# Designing a Minibinder Against a DUF3795 Domain-Containing Protein

The target is a DUF3795 domain-containing protein from *Anaerotignum* sp., and the binder is a minibinder of 72 residues.

Target sequence: MKGFVRANQNVGLCGLSCGLCSMKMGGYCPGCGGGEGNQSCAMAKCSMERGNFAYCMECSDYPCEKYKDFDQWDSFITHQNREKDMCRLLELEEEAYTTEIIEKRKLLETLLAECNGGRKKTFYFLAVNLLPVSVIREILE

Starting binder sequence: GLSRLRALRRLLFALRRQFEEYEEEPRRRGPLSRRQRRQFDAIREELDEFEEDVEEALEAFEEAEEAFERAQ

Folding the sequences together gives this model.
Amino acid sequence: MKGFVRANQNVGLCGLSCGLCSMKMGGYCPGCGGGEGNQSCAMAKCSMERGNFAYCMECSDYPCEKYKDFDQWDSFITHQNREKDMCRLLELEEEAYTTEIIEKRKLLETLLAECNGGRKKTFYFLAVNLLPVSVIREILE
Amino acid sequence: GLSRLRALRRLLFALRRQFEEYEEEPRRRGPLSRRQRRQFDAIREELDEFEEDVEEALEAFEEAEEAFERAQ
């Protein structure tokens, strides 16, 4: 979105793991707060109006009315852990949580390079988005 | 190799259990939408196919290993 800038594009304003998103990794999306190219987002507009939150959980109204039906309208199954991911971000704080996202991205890249027969890409994206990093690490070590 | 196939089988099992948990959580989020159900069904079908491929590969590898040991 034009004029909407955030420092961390690995984790969206709403808790989505943009660093593990196929659209962002494929260059179709700049990530949340990464500039133009995103579709219009009510949370991004709200953040800009209220003083540019890094995350919606910084707002005293979170989870606000905009989140009431969020999961029902999201078409991507990789987003089903959004709320749990936001909670983990709160528990670990930004730096440690972002480190987990980066580790997951490296494990995903390994899976895509070594185990992908061209038809299993969706499966590996599902795995890194839906499973804890500890589970994936243990399985692949 | 064999270790990679076993790792893939374990990853498949972990992901399938995650899907089972989502199906058991409707009490908190409400029932799955028609779109979500279609998406889950399509992915489950893909998981079934992938699991069958991995199991067939494991069986073939294990049979080849046994045949080699018998020839010793």

Every structure and every outcome below was computed by a structure prediction model; no binding was measured in any assay.

## Round 1: I43H

The first mutation replaced I43, in the binder's helix 2, with histidine. By the model, the variant was about as likely to bind as the starting design, which stayed the working design.

I43 had packed on the target's I77 and L126, and H43 packed on the same two residues. Histidine is more polar than isoleucine, but its ring still offers a surface for nonpolar neighbors, which may be why little changed. Elsewhere, the binder's R4 lost a hydrogen bond to the backbone of the target's E114.

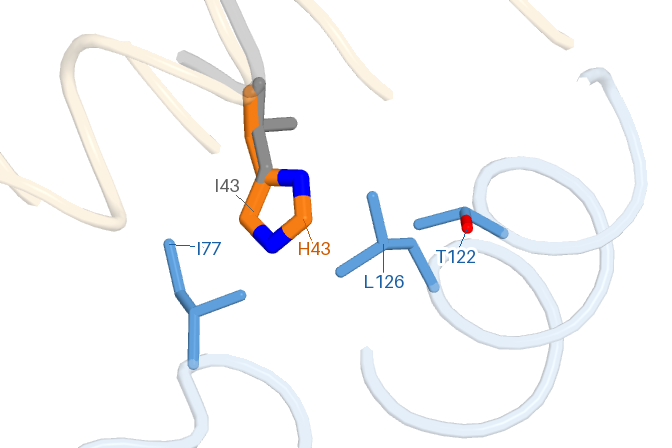
Close-up of I43H, with the old side chain in gray, the new one in orange and the target's I77, T122 and L126 in blue. The close-ups each come from a single predicted structure, whose polar contacts are dashed; the text follows the consensus of the predictions, so the two can differ.

## Round 2: Q39K

Next, Q39, also in helix 2, became lysine. The variant was predicted to bind more tightly than the starting design, so Q39K was carried forward into the working design.

Q39 had made hydrogen bonds to the backbone of the target's S75 and I77 and had packed on F76 and I77. K39 kept only the packing on I77. The direct contacts therefore don't explain the gain. One possible reason is charge: this stretch of the target carries the acidic residues D71 and D74, near which a positive side chain should be welcome. The binder's R4 also gained a salt bridge with the target's E114.

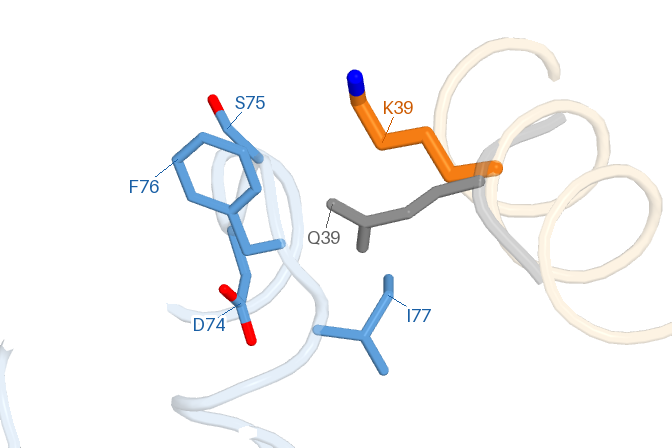
Close-up of Q39K, with the target's D74, S75, F76 and I77.

## Round 3: L15R

This mutation put arginine in place of L15, in the middle of helix 1. It was predicted to impair binding severely, and the working design kept its leucine.

L15 had packed on the target's F123 and L126, both nonpolar. With R15 the model no longer settled on a reliable placement for the binder, so there are no new contacts to interpret. The likely reason is that a long, charged side chain is costly to bury among greasy residues.

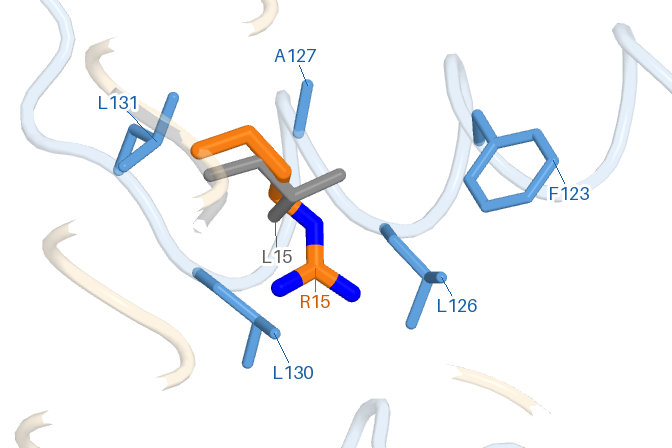
Close-up of L15R, laid onto the earlier design's pose, with the target's F123, L126, A127, L130 and L131.

## Round 4: R35K

R35, near the start of helix 2, was changed to lysine. The model saw essentially no difference in binding, and the working design was unchanged.

Neither R35 nor K35 held a lasting contact with the target. Both side chains are long and positively charged, so a swap between them at a position with no firm partner would be expected to matter little. A new salt bridge between the binder's D53 and the target's K120 did not shift the prediction.

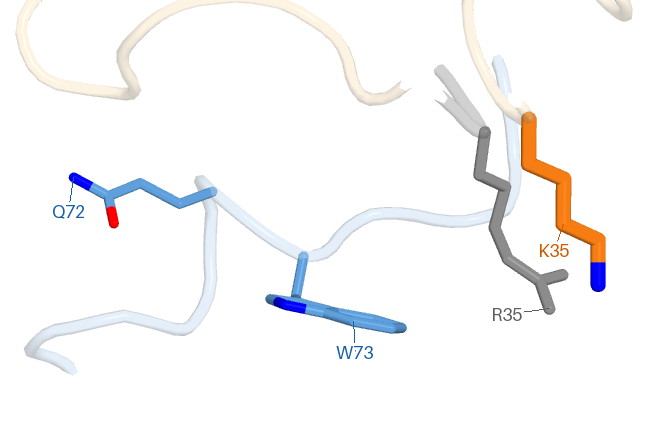
Close-up of R35K, with the target's Q72 and W73.

## Round 5: L15A and K39R

Two mutations came together here: L15 became alanine and K39 became arginine. The pair was predicted to bind more weakly than the working design, and neither was kept.

L15 had packed on the target's F123 and L126, while the smaller A15 reached only A127. K39 had packed on I77; R39 instead made a hydrogen bond to the backbone of S75. Lost nonpolar surface at position 15 is a plausible cause, but the round cannot separate the two changes.

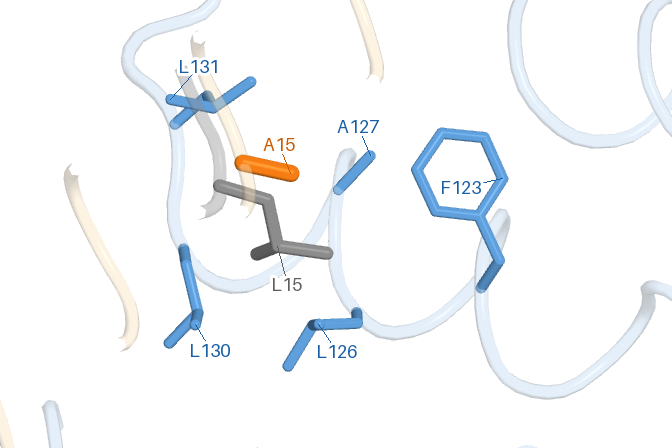
Close-up of L15A, with the target's F123, L126, A127, L130 and L131.

## Round 6: A14E

A14, the neighbor of L15 in helix 1, was replaced with glutamate. Predicted binding was about level with that of the working design, which stayed as it was.

A14 had packed on the target's L131, and E14 packed on both L131 and V135. The longer side chain gained some contact but brought a charge beside nonpolar residues; those effects may roughly cancel.

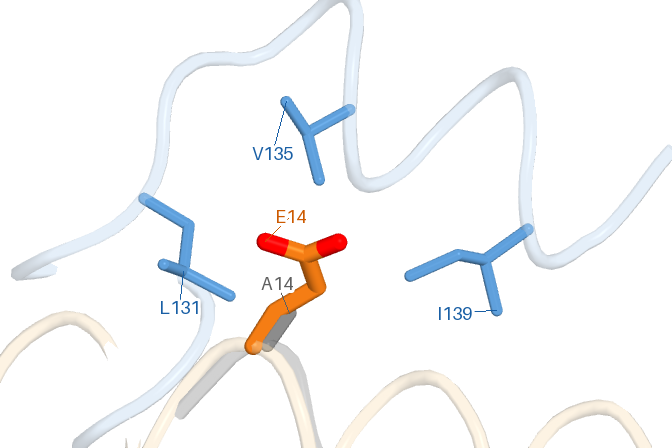
Close-up of A14E, with the target's L131, V135 and I139.

## Round 7: R4S and L8P

Two mutations fell near the start of helix 1: R4 to serine and L8 to proline. Together they made the design far less likely to bind, by the model, and both were dropped.

R4 had formed a salt bridge with the target's E114 and packed on C115; S4 kept only faint contact with either. L8 had packed on C115 and Y124, and P8 made only slight contact with F123 and Y124. The whole binder also shifted in its predicted pose. Serine cannot replace arginine's charge, and proline tends to disrupt helices, so either change could have contributed.

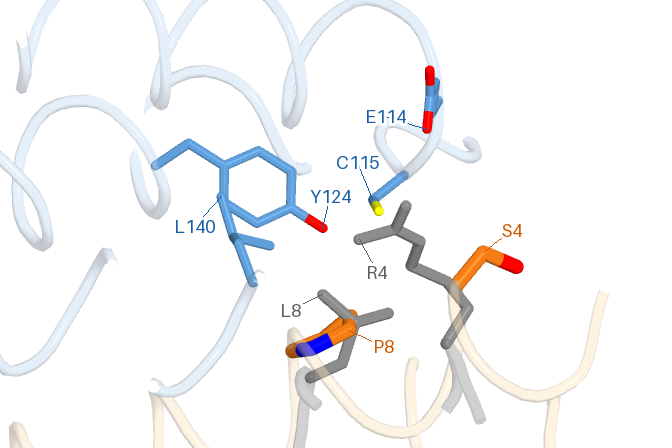
Close-up of R4S and L8P, with the target's E114, C115, Y124 and L140.

## Round 8: E46I and E49D

In helix 2, E46 became isoleucine and E49 became aspartate. The pair was predicted to improve binding by a wide margin, and both mutations joined the working design.

E46 had made a salt bridge with the target's R119 and packed on F123. I46 gave up the salt bridge and packed on T122, F123 and L126. Position 49 had no lasting target contact before or after. The contacts suggest that nonpolar packing at position 46 was worth more than the salt bridge, though E49D was never tested apart from it. The pose shifted as well, and L15 now also packed on L130 and L131.

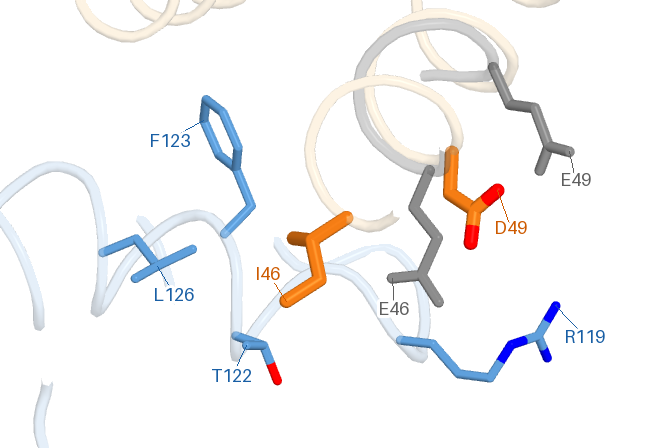
Close-up of E46I and E49D, with the target's R119, T122, F123 and L126.

## Round 9: F19N

F19, in helix 1, was changed to asparagine. The variant was predicted to bind more weakly, so phenylalanine stayed in the working design.

F19 had packed on the target's L130. N19 made a hydrogen bond to Q80 instead, and the binder's Q18 gained hydrogen bonds to Q80 and N81. These polar gains apparently did not repay the loss of a large aromatic side chain against a leucine.

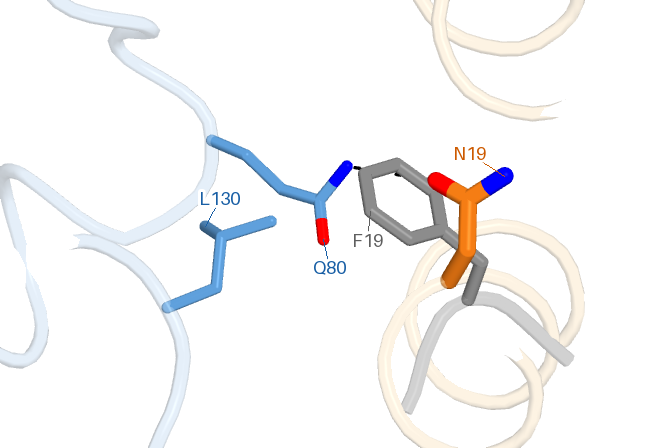
Close-up of F19N, with the target's Q80 and L130.

## Round 10: L11F

Helix 1 was altered again, with L11 becoming phenylalanine. The prediction barely moved, and L11 remained in the working design.

L11 had packed on the target's F123, A127 and I139. The larger F11 kept all three and added L111, L131 and I136. At the same time, the binder's L8 lost its packing on C115 and R10 its packing on I139, which may have offset the gain.

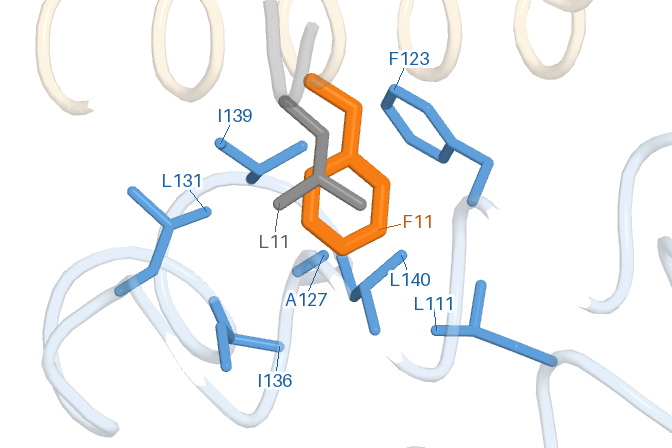
Close-up of L11F, with the target's L111, F123, A127, L131, I136, I139 and L140.

## Round 11: Y22N and A60E

Y22, toward the end of helix 1, became asparagine, and A60, in helix 2, became glutamate. The double variant was rated about equal to the working design, which was kept.

Y22 had packed on the target's Q80 and N81, with a hydrogen bond to N81. N22 packed on Q80 and made hydrogen bonds to Q80, N81 and K84. Position 60 had no lasting contact in either version. Since the neighbors of position 22 are polar, a small polar side chain can plausibly stand in for tyrosine there.

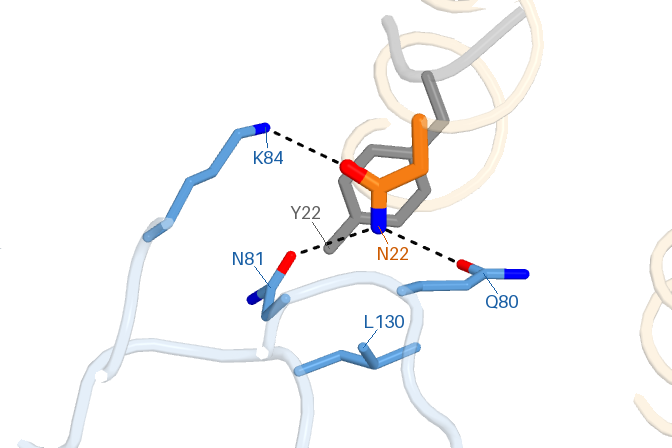
Close-up of Y22N, with the target's Q80, N81, K84 and L130.

## Round 12: Y22N and D53I

Y22N appeared again, now paired with D53 to isoleucine in helix 2. This time the model predicted weaker binding, and the working design did not change.

N22 made the same contacts as in the previous round. D53 had packed on the target's K120, and so did I53. Because Y22N was tolerated alongside A60E, suspicion falls on D53I: isoleucine lacks the negative charge that suits a neighboring lysine. That remains an inference, as D53I was not tried alone.

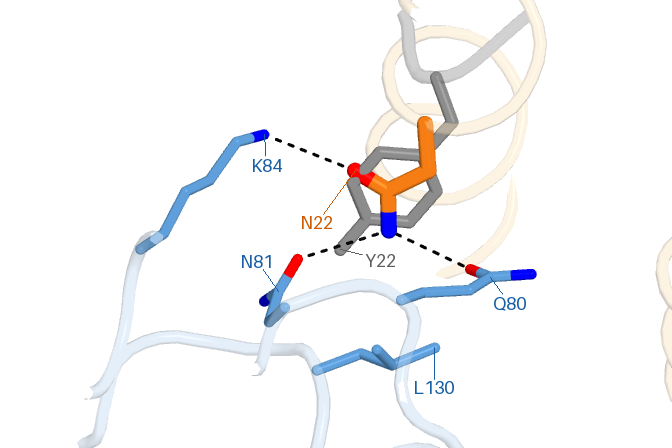
Close-up of Y22N, with the target's Q80, N81, K84 and L130.

## Round 13: L15M and F50N

L15 became methionine, and F50, in helix 2, became asparagine. The pair was predicted to impair binding, and both positions kept their original residues.

M15 packed on the same five target residues as L15: F123, L126, A127, L130 and L131. F50 had packed on K120, F123 and Y124, whereas N50 kept only F123. The contacts point toward F50N, where a large aromatic side chain gave way to a small polar one, but the pairing leaves this unproven.

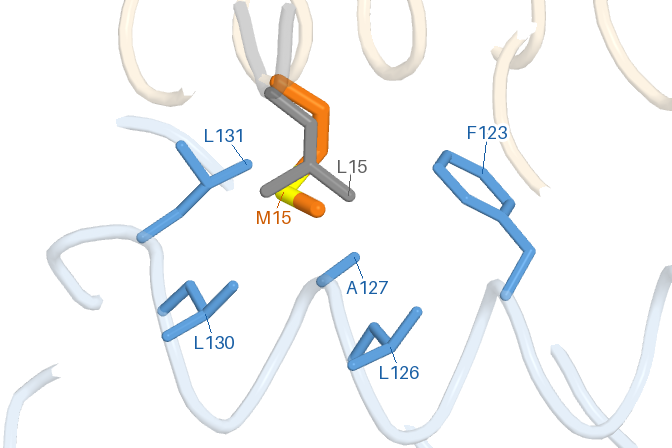
Close-up of L15M, with the target's F123, L126, A127, L130 and L131.

## Round 14: Q18D

Q18, in helix 1, was replaced with aspartate. By the model, the variant was much less likely to bind, and Q18 stayed in the working design.

Q18 had only grazed the target's L130 and L131; D18 did the same and also touched Q80 lightly. Such thin contacts do not account for so large a drop. Nearby, the binder's R10, A14 and L15 lost packing on I139, L131 and L126 respectively. A negative charge beside leucines may be unfavorable, although A14E was tolerated nearby in an earlier working design.

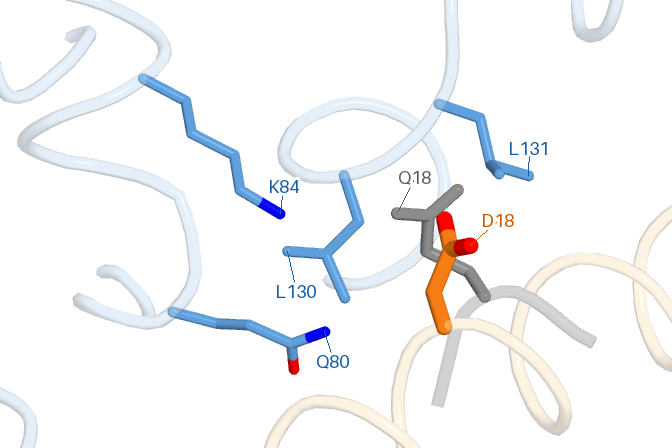
Close-up of Q18D, with the target's Q80, K84, L130 and L131.

## Round 15: L11E and D53E

L11 became glutamate and D53 also became glutamate. The double variant was predicted to bind far more weakly, and neither mutation was adopted.

L11 had packed on the target's F123, A127 and I139, and D53 on K120. The model found no dependable placement for the variant, so new contacts cannot be read. A charge placed among nonpolar residues at position 11 is the likelier cause, since D53E keeps its negative charge, but the two were not separated.

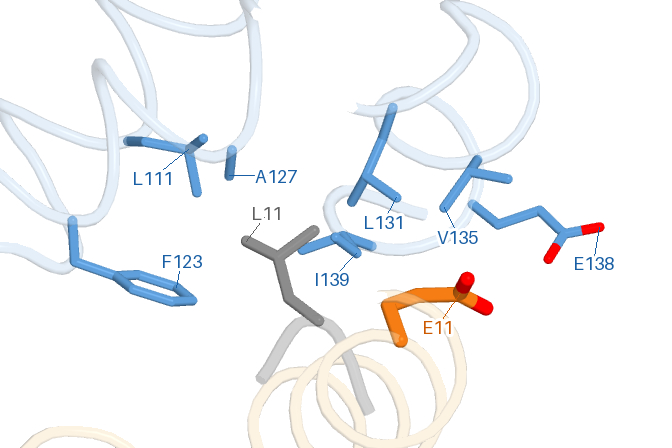
Close-up of L11E, with the target's L111, F123, A127, L131, V135, E138 and I139.

## Round 16: F19Y and K39F

F19 became tyrosine in helix 1, and K39 became phenylalanine in helix 2. Predicted binding fell sharply, and the working design kept F19 and K39.

Y19 still packed on the target's L130. K39 had made a salt bridge with D74, hydrogen bonds to Q80 and to the backbone of D71, and packing on W73 and D74; F39 kept only the packing on D74. Phenylalanine cannot replace lysine's charge, so K39F is the stronger suspect, without being isolated.

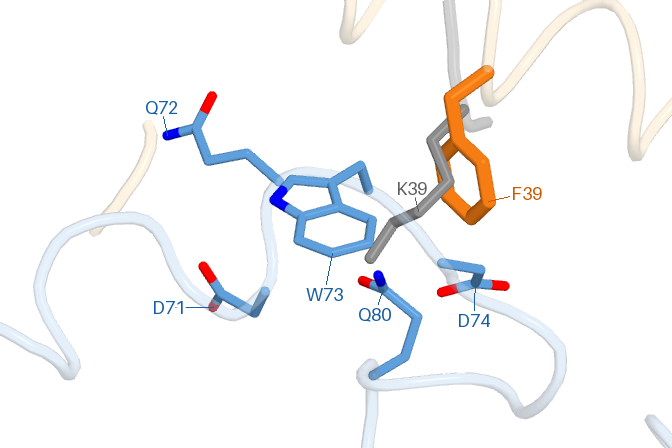
Close-up of K39F, with the target's D71, Q72, W73, D74 and Q80.

## Round 17: Y22N and F50Y

Y22N returned once more, joined by F50 to tyrosine. The model judged this pair far less likely to bind, and the working design stood.

N22 again made hydrogen bonds to the target's Q80, N81 and K84. Y50 kept F50's packing on K120, F123 and Y124 and added a hydrogen bond to Y124. The listed contacts do not explain the loss. Y22N had been tolerated beside A60E, which hints at a problem with F50Y or with the combination.

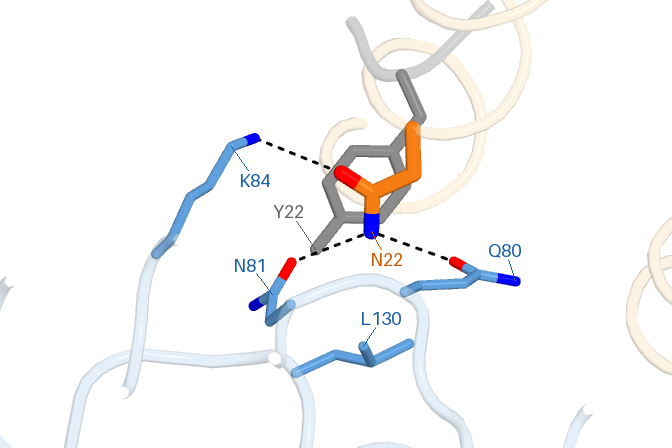
Close-up of Y22N, with the target's Q80, N81, K84 and L130.

## The Best Design

The best design overall was the one from round 8, which carries Q39K, E46I and E49D. It was predicted to bind much more tightly than the starting design.

Best binder sequence: GLSRLRALRRLLFALRRQFEEYEEEPRRRGPLSRRQRRKFDAIREILDDFEEDVEEALEAFEEAEEAFERAQ

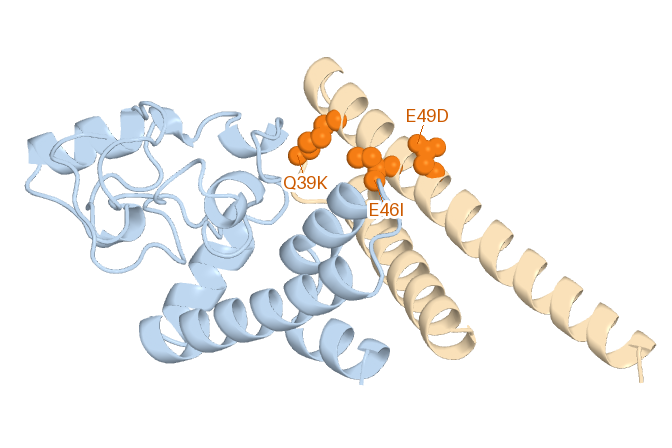
The whole complex, with the target in pale blue, the binder in pale orange and the side chains that differ from the starting design as orange spheres.

## What This Target Wants from a Binder

The predictions favor a nonpolar face on helix 1, set against the target's F123, L126, A127, L130, L131 and I139. Position 15 should stay leucine: arginine alone was severely damaging, and alanine and methionine appeared only in losing pairs. Position 11 accepts leucine or phenylalanine, while glutamate there belonged to a pair that failed badly. Position 19 favors phenylalanine over asparagine. At position 18, aspartate is best avoided, though the contacts don't show why.

On helix 2, lysine at position 39 is favored over glutamine and, in the best design, pairs with the target's D74. Isoleucine at position 46 looks well suited to T122, F123 and L126, with the caveat that it arrived together with E49D. Phenylalanine is the safer choice at position 50, since asparagine and tyrosine both came in losing pairs. An acidic residue at position 53 suits K120 in principle, but neither replacement was tested alone.

Near the start of helix 1, R4 and L8 appear worth keeping for E114, C115 and Y124, although they were only changed together. Positions 14, 35 and 43 each tolerated a single mutation with little predicted effect, and position 22 accepted asparagine in one of three pairings. These are the more natural places to vary the design for other reasons.

Above all, the predictions warn against putting charge into the nonpolar center of helix 1, and they favor matching charge to charge at the edges, where the target offers D74, E114 and K120.